Interviewer: The target is a DUF4296 domain-containing protein from a Lentimicrobiaceae bacterium, possibly just one domain of it: MEIKRLKILALTVLLFLMSCDNNSKEKTTVPSVVLTEKQMVDIITDVQIIEQAINYRRGKNIKITNLKTKGFDAVFDHYGITDSIFLENLDYYNSNPVLMKSIMDSVNVYFKSMKNTEEMK

The starting binder is a nanobody: EVKLVESGGGLVQPGGSLRLSCAASGSIFSRYPMGWYRQTPGKQRDLVADIFPGGTTLYGDSVKGRFTISRDNTKNTVYLQMNSLKPEDTAVYYCYGARSIDDEYWGQGTQVTVSS

Backbone model:
Amino acid sequence: MEIKRLKILALTVLLFLMSCDNNSKEKTTVPSVVLTEKQMVDIITDVQIIEQAINYRRGKNIKITNLKTKGFDAVFDHYGITDSIFLENLDYYNSNPVLMKSIMDSVNVYFKSMKNTEEMK
Amino acid sequence: EVKLVESGGGLVQPGGSLRLSCAASGSIFSRYPMGWYRQTPGKQRDLVADIFPGGTTLYGDSVKGRFTISRDNTKNTVYLQMNSLKPEDTAVYYCYGARSIDDEYWGQGTQVTVSS
Repeated sequence: MEIKRLKILALTVLLFLMSCDNNSKEKTTVPSVVLTEKQMVDIITDVQIIEQAINYRRGKNIKITNLKTKGFDAVFDHYGITDSIFLENLDYYNSNPVLMKSIMDSVNVYFKSMKNTEEMK
Repeated sequence: EVKLVESGGGLVQPGGSLRLSCAASGSIFSRYPMGWYRQTPGKQRDLVADIFPGGTTLYGDSVKGRFTISRDNTKNTVYLQMNSLKPEDTAVYYCYGARSIDDEYWGQGTQVTVSS
């Protein structure tokens, strides 16, 4: 169980790194449950919000113990999926750089809008 | 600017209930996660509940099943329904929200005291 969560984190980070190295396509299998691009955007956004909240709170006298594990479990439960289903879909979309770029662009639009709201006051 | 105002705290007997409210001013309420942390003297602020824009909720282990977080985007308000209160729930409860991913806002806090 904890190993699967580490694999999700590694795949998310590796996905960003692999955008620069597109030569290693191992295998692509159709997920048992296919998530839409919208669902992938929503889930990745929520996962990244949890990671950023941990980064912000670290060293600010705020307890962050188990926040990542609890947060990821809560996200997957909310969308009615398992970590395995999410990983299958991540692999599926990662094997198609055009679709994965579209998903990540939508995620980045969300985070840019958060930063622009700060500038608007 | 974003301002967060908590209300609904007070003194309650063990087994009782309270409903906390956190009103957010500003135009960004529905785009950011909001939630509640609590703090006792000499300790770090600890998670009570978070609610994400997409509807995901997250609870601290000691309150799961007893507390319920919700949000009303028409009122820019987050609620914390607290049932089956215990003396261990005595703390200052802080609402928080974020203006951006790097900039969180916290309310001034509301005292909850659970004592007979």

How does it sit?

Designer: None of these binders has been made or tested, so structures and binding effects alike are predictions. Numbering runs sequentially along each chain. The binder's P33 and F52 rest on target I49, with F52 also on I50, while its G54 and T56 meet target H78. In CDR3, I101 lies against target Q52, F111 and M114, and E104 pairs with target R57. Framework residues 44 to 46 run along the target's N61 to K63 loop.

Interviewer: Call the best design so far the reference. Tighter or looser binding after R31K in CDR1 and E104D in CDR3?

Designer: Tighter, by prediction, so this mutant becomes the reference. R31's backbone hydrogen bond to target Y110 gives way to K31 bonding with S113 and lying against M114 and T117. The shorter acid at 104 pairs with target K60 instead of R57. The pose shifts too, so neither change can take sole credit.

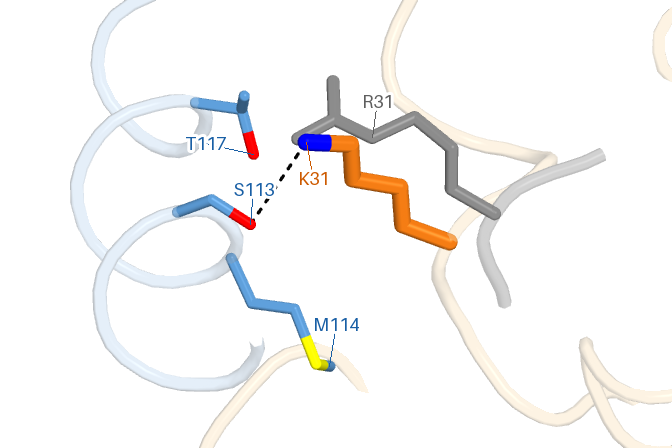
R31K beside target S113, M114 and T117, with the old side chain gray, the new one orange and target residues blue. Only one of the repeated predictions is pictured each time, with dashes for its possible hydrogen bonds; the description keeps to bonds found in a majority of the models.

Interviewer: Would the binder bind better or worse after P53S, Y96W and R99K?

Designer: Much worse, the model says, with no reliable pose. In the reference, P53 touches target I49, Y96 lies on R57, and R99 sits near the similarly charged K121. Losing proline's rigidity or fitting a larger ring at 96 could be costly.

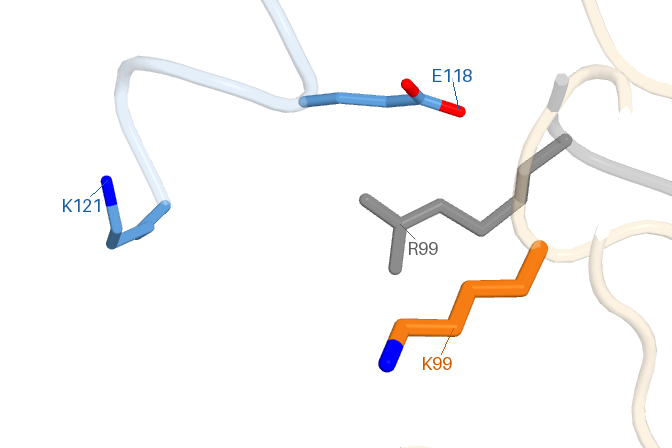
R99K near target E118 and K121.

Interviewer: Imagine a mutant differing from the reference only by G54P, T56M and R99K. How would its affinity compare?

Designer: Lower predicted affinity, and its placement is uncertain. G54's backbone bonds to target H78, and T56 nestles against A74, V75 and H78. Proline restricts the backbone and methionine needs more room, so either may disturb this part of CDR2.

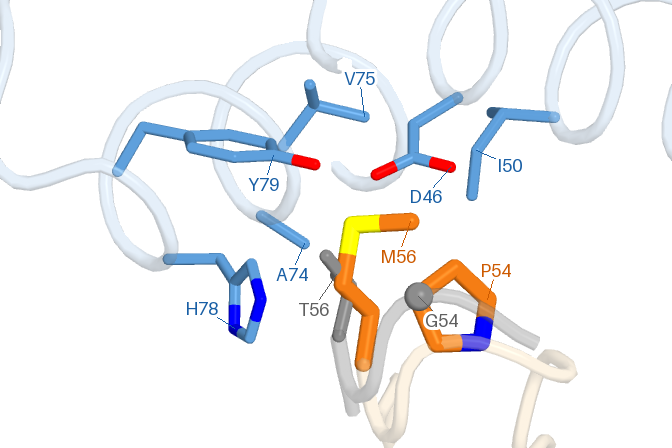
T56M and G54P near target A74, V75 and H78.

Interviewer: Tighter or looser with G54D, T56N and Y96N?

Designer: Far looser, as predicted, and no convincing complex forms. The same CDR2 contacts around target H78 are at stake, along with Y96's ring against R57. A short polar asparagine probably covers that arginine poorly.

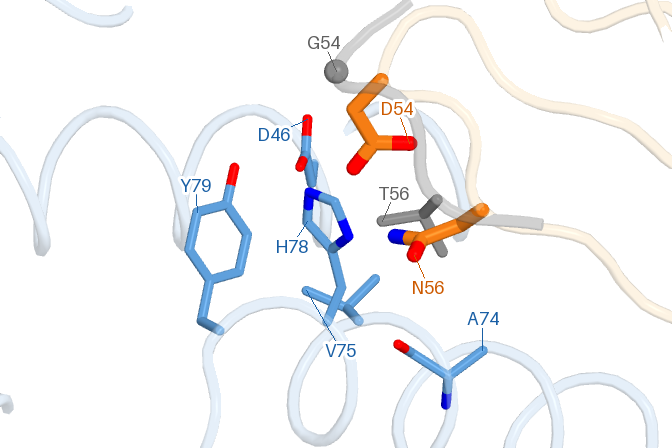
T56N and G54D near target V75, H78 and Y79.

Interviewer: Better or worse after T56S and I101D?

Designer: Worse, in the prediction. Serine lacks threonine's methyl group, and it keeps target V75 and H78 but loses A74. At 101, the backbone bond to target Y56 disappears, and the aspartate only grazes K115. Both changes remove nonpolar surface, which may be the cost.

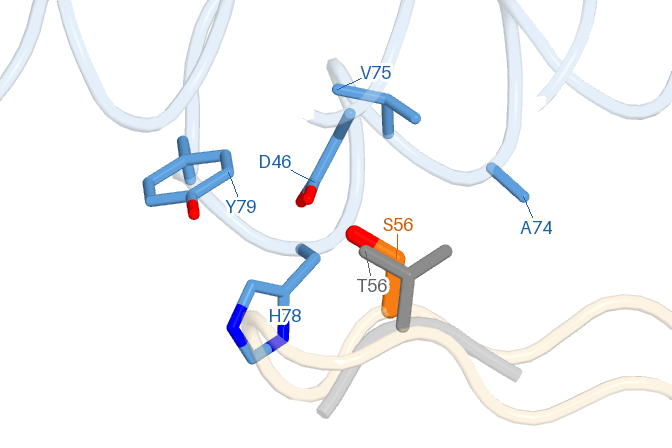
T56S beside target A74, V75 and H78.

Interviewer: How would affinity compare with K31N, P33Y and G54V?

Designer: Much lower predicted affinity, without a dependable pose. K31 reaches target S113, P33 rests on I49, and G54 bonds to H78. Asparagine shortens the reach, while tyrosine and valine add bulk where small residues sit close to the target.

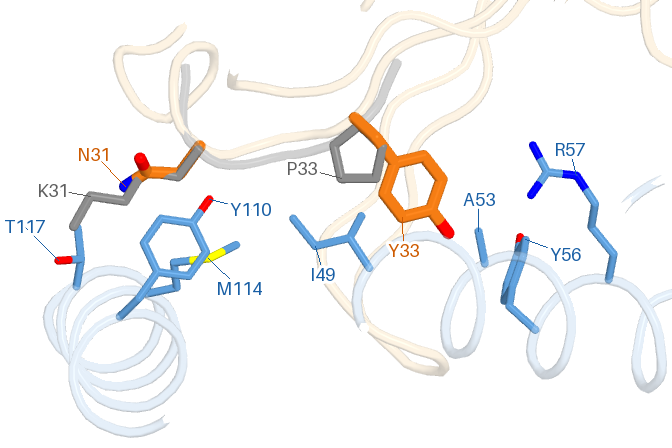
K31N and P33Y near target I49, Y110, M114 and T117.

Interviewer: Tighter or looser after K31R, S100T and I101V?

Designer: Neither, really. Predicted binding is similar, and the reference stays. Arginine keeps the bond to target S113 and regains the backbone bond to Y110. The backbones at 100 and 101 bond to target E118 instead of Y56. These conservative changes seem to trade one set of contacts for another.

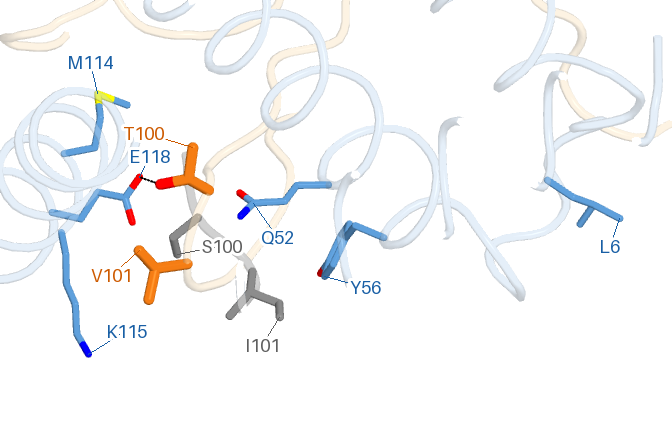
S100T and I101V near target Q52, Y56 and E118.

Interviewer: Would it bind better or worse with S27D, Y32D and F52G?

Designer: Far worse, it's predicted, and the binder finds no clear placement. S27 has no stable contact to lose, but Y32 covers target M114 and F52 covers I50. Removing both rings plausibly leaves those hydrophobic side chains without partners.

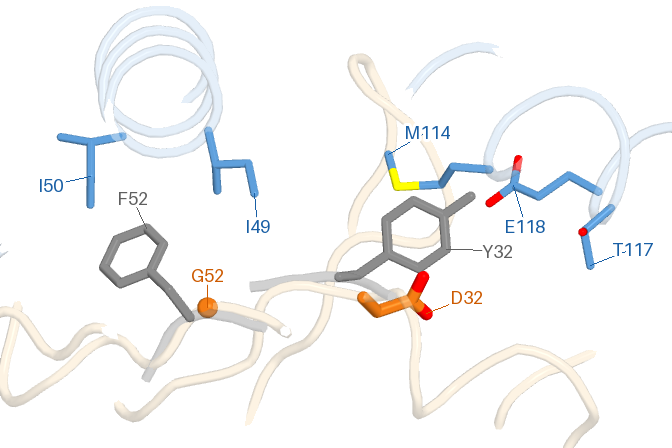
Y32D and F52G near target I49, I50 and M114.

Interviewer: And the affinity of a mutant with I28K, D50N and I101P?

Designer: Comparable in the model, so the reference stands. K28 stays against target T117 and adds a bond to the S113 backbone. N50 gives up the salt bridge to target R57, and P101 swaps a backbone bond to Y56 for contact with Q52. Gains and losses may cancel.

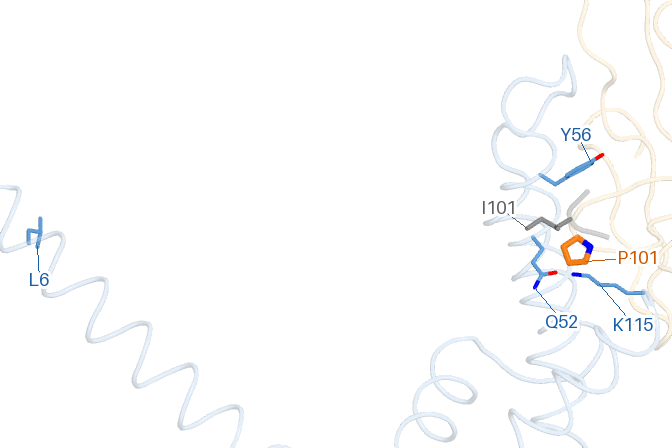
I101P near target Q52, Y56 and K115.

Interviewer: Tighter or looser after L58N, Y96M and I101V?

Designer: Predicted tighter, and all three carry forward. L58 lies on target K70, G71 and A74, whereas N58 keeps A74 and uses its amide to hydrogen bond with N66. Flexible M96 takes over the tyrosine's contact with target R57, and V101 moves from Y56 to Q52. The bond to N66 may help, but it isn't tested alone.

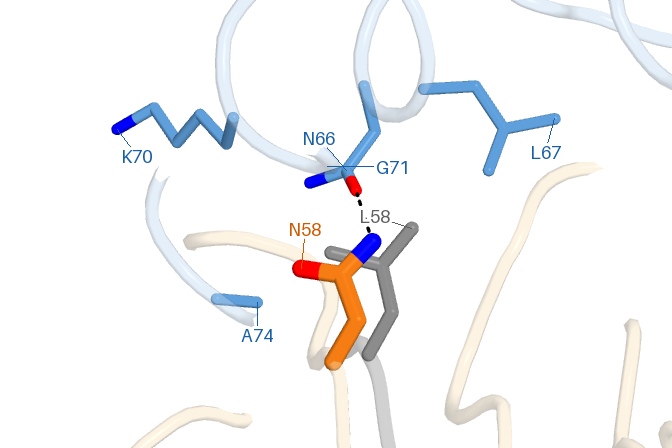
L58N beside target N66, K70, G71 and A74.

Interviewer: Better or worse with K31F, D50K and D103Y?

Designer: Much worse, by prediction, with no trustworthy pose. Phenylalanine's side chain cannot replace K31's bond to target S113. D50 only brushes target L67, but lysine there may bring positive charge near R57. Removing D103's charge from beside target E118 apparently can't compensate.

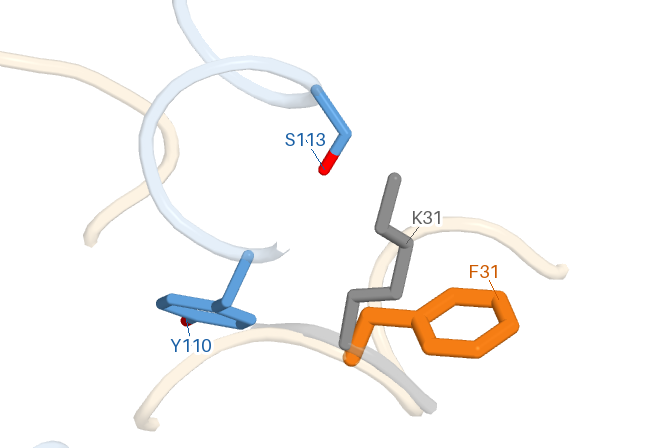
K31F laid onto the reference pose, near target Y110 and S113.

Interviewer: How would affinity compare after F52L, G55D and V101E?

Designer: Far lower, the model suggests, and it can't settle on a pose. F52 covers target D46, I49 and I50, G55 skims H78, and V101 touches Q52. The new acids may suit those surroundings poorly. Aspartate at 101 also appears in a weaker mutant, though neither case isolates the position.

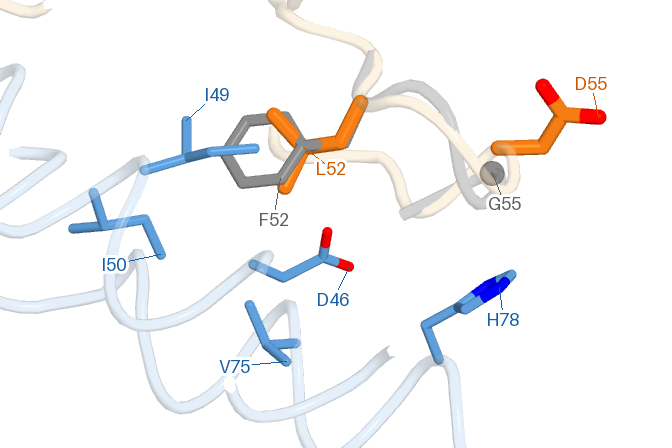
F52L and G55D laid onto the reference pose, near target D46, I49, I50 and H78.

Interviewer: Tighter or looser with F52L, T56S and S100N?

Designer: Much looser, as modelled, and the binder docks differently. Residue 52 leaves target D46, I49 and I50 for A53, Y56, R57 and L67. Binder S56 bonds to target R57, abandoning threonine's place by D46 and H78, and residue 100 loses M114. With the whole pose altered, the contacts don't single out a cause.

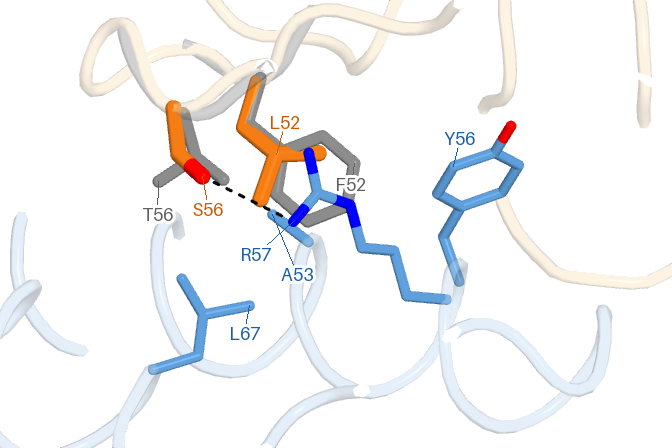
F52L and T56S near target A53, Y56, R57 and L67, with the old binder laid onto the new pose.

Interviewer: Better or worse after K31I, Y32R and D102E?

Designer: Far worse in the prediction, again in another pose. Residue 31 leaves target Y110 and S113 for D46, V75 and H78. R32 pairs with target D46 where Y32 covered M114, and residue 102 loses target Y56. One new salt bridge seems poor payment for displacing CDR1.

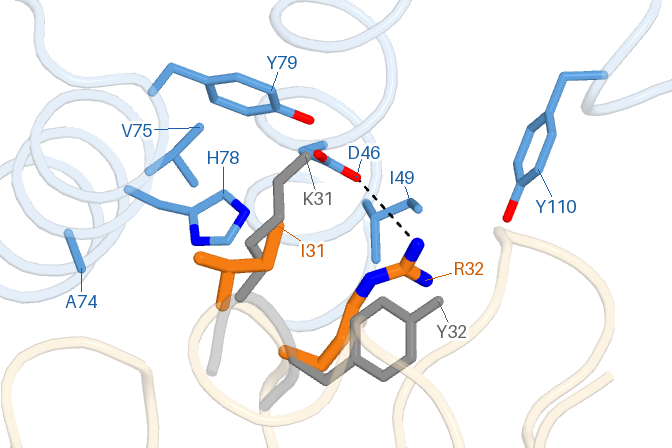
K31I and Y32R near target D46, V75 and H78, with the old binder laid onto the new pose.

Interviewer: Imagine the reference with G26L, F52L and D102S. How would its affinity compare?

Designer: Much higher predicted affinity, making it the new reference. L26 only brushes target E119, and L52 keeps D46 and I50 while releasing I49. S102 has less contact with target Y56 than the aspartate had, but removes a negative charge beside E118, and binder D103 no longer crowds that glutamate either. Reduced repulsion is a plausible reason. F52L also appears in two much weaker mutants, so its effect can't be judged apart from its companions.

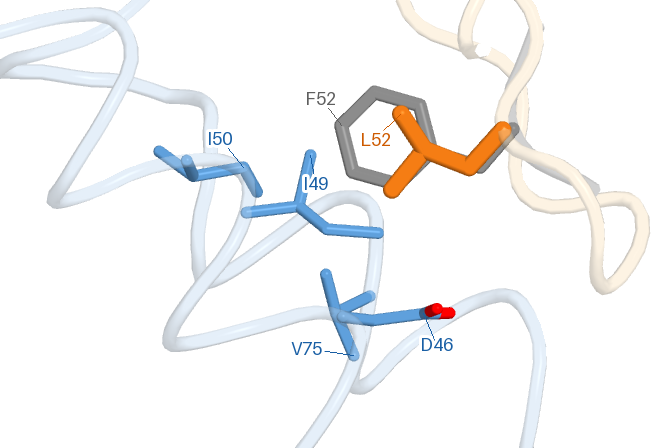
F52L beside target D46, I49 and I50.

Interviewer: Tighter or looser after I28T and L52Y?

Designer: Far looser, by prediction, with no secure pose. I28 lies on target M114 and T117, and threonine offers less hydrophobic surface. L52 fits against target D46 and I50. Phenylalanine is accommodated there in earlier designs, so if tyrosine is at fault, its hydroxyl may matter more than its ring.

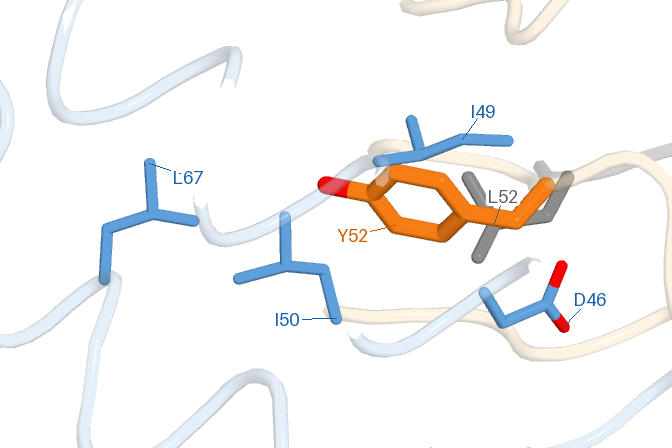
L52Y beside target D46, I49, I50 and L67.

Interviewer: Better or worse with L52Y, G54P and G55K?

Designer: Much worse, it's predicted, and the docking is unresolved. These changes alter L52's contact with target I50 and both glycines beside H78. Glycine allows backbone angles that other residues resist, so CDR2 may lose its shape.

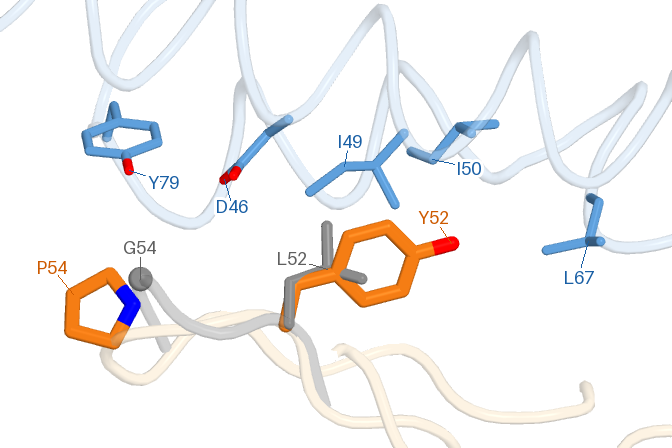
L52Y and G54P laid onto the reference pose, near target D46, I50 and Y79.

Interviewer: How would affinity compare with Y32I, L52H and G55Y?

Designer: Far lower predicted affinity, with no credible placement. Y32 covers target M114 and hydrogen bonds to E119, a bond isoleucine's side chain can't make. Histidine at 52 puts a polar ring by target I50, and tyrosine at 55 adds bulk by H78. Any of them could contribute.

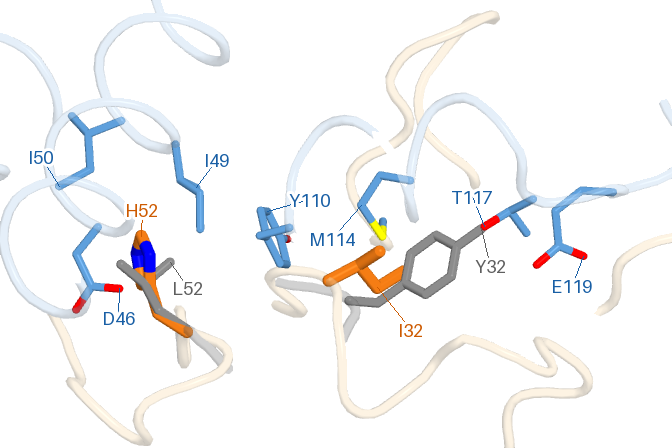
L52H and Y32I laid onto the reference pose, near target D46, I50, M114 and E119.

Interviewer: Which design comes out best overall?

Designer: The one carrying G26L, R31K, F52L, L58N, Y96M, I101V, D102S and E104D. It is predicted to bind far better than the start, with a confidently modelled interface: EVKLVESGGGLVQPGGSLRLSCAASLSIFSKYPMGWYRQTPGKQRDLVADILPGGTTNYGDSVKGRFTISRDNTKNTVYLQMNSLKPEDTAVYYCMGARSVSDDYWGQGTQVTVSS

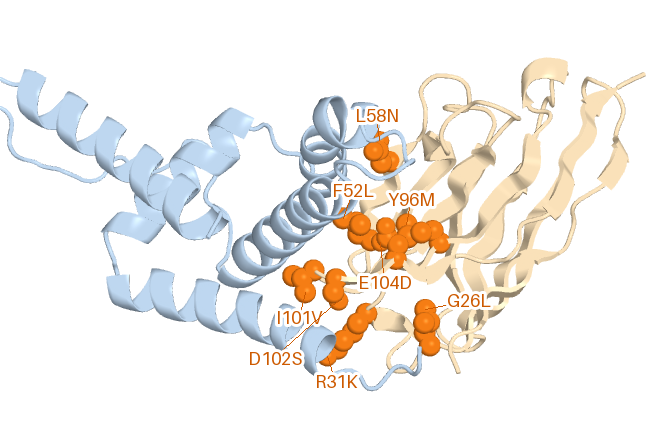
The whole final complex, with the target pale blue, the binder pale orange and side chains that differ from the start as orange spheres.

Interviewer: So what does this target want from a binder?

Designer: The predictions favor nonpolar cover for target I49 and I50, from binder P33, P53 and leucine or phenylalanine at 52. They favor glycines at 54 and 55 beside target H78, threonine at 56 against A74 and V75 and bonding to D46, and N58 bonding to N66. In CDR1, they favor I28 and Y32 on target M114, with lysine or arginine at 31 reaching S113.

In CDR3, the favored arrangement has M96 against target R57, a compact nonpolar residue at 101 by Q52, and neutral serine at 102. Its acids face positive partners, D103 with target K121 and D104 with R57. The framework holds the target's N61 to K63 loop, and binder D46 and D61 pair with target K63 and K70, though those positions are never varied.

The predictions argue against glycine or polar rings at 52, replacing the CDR2 glycines or T56, losing Y32, and acids at 101 or crowded near target E118. Because every mutant combines changes, these preferences are inferred from combinations.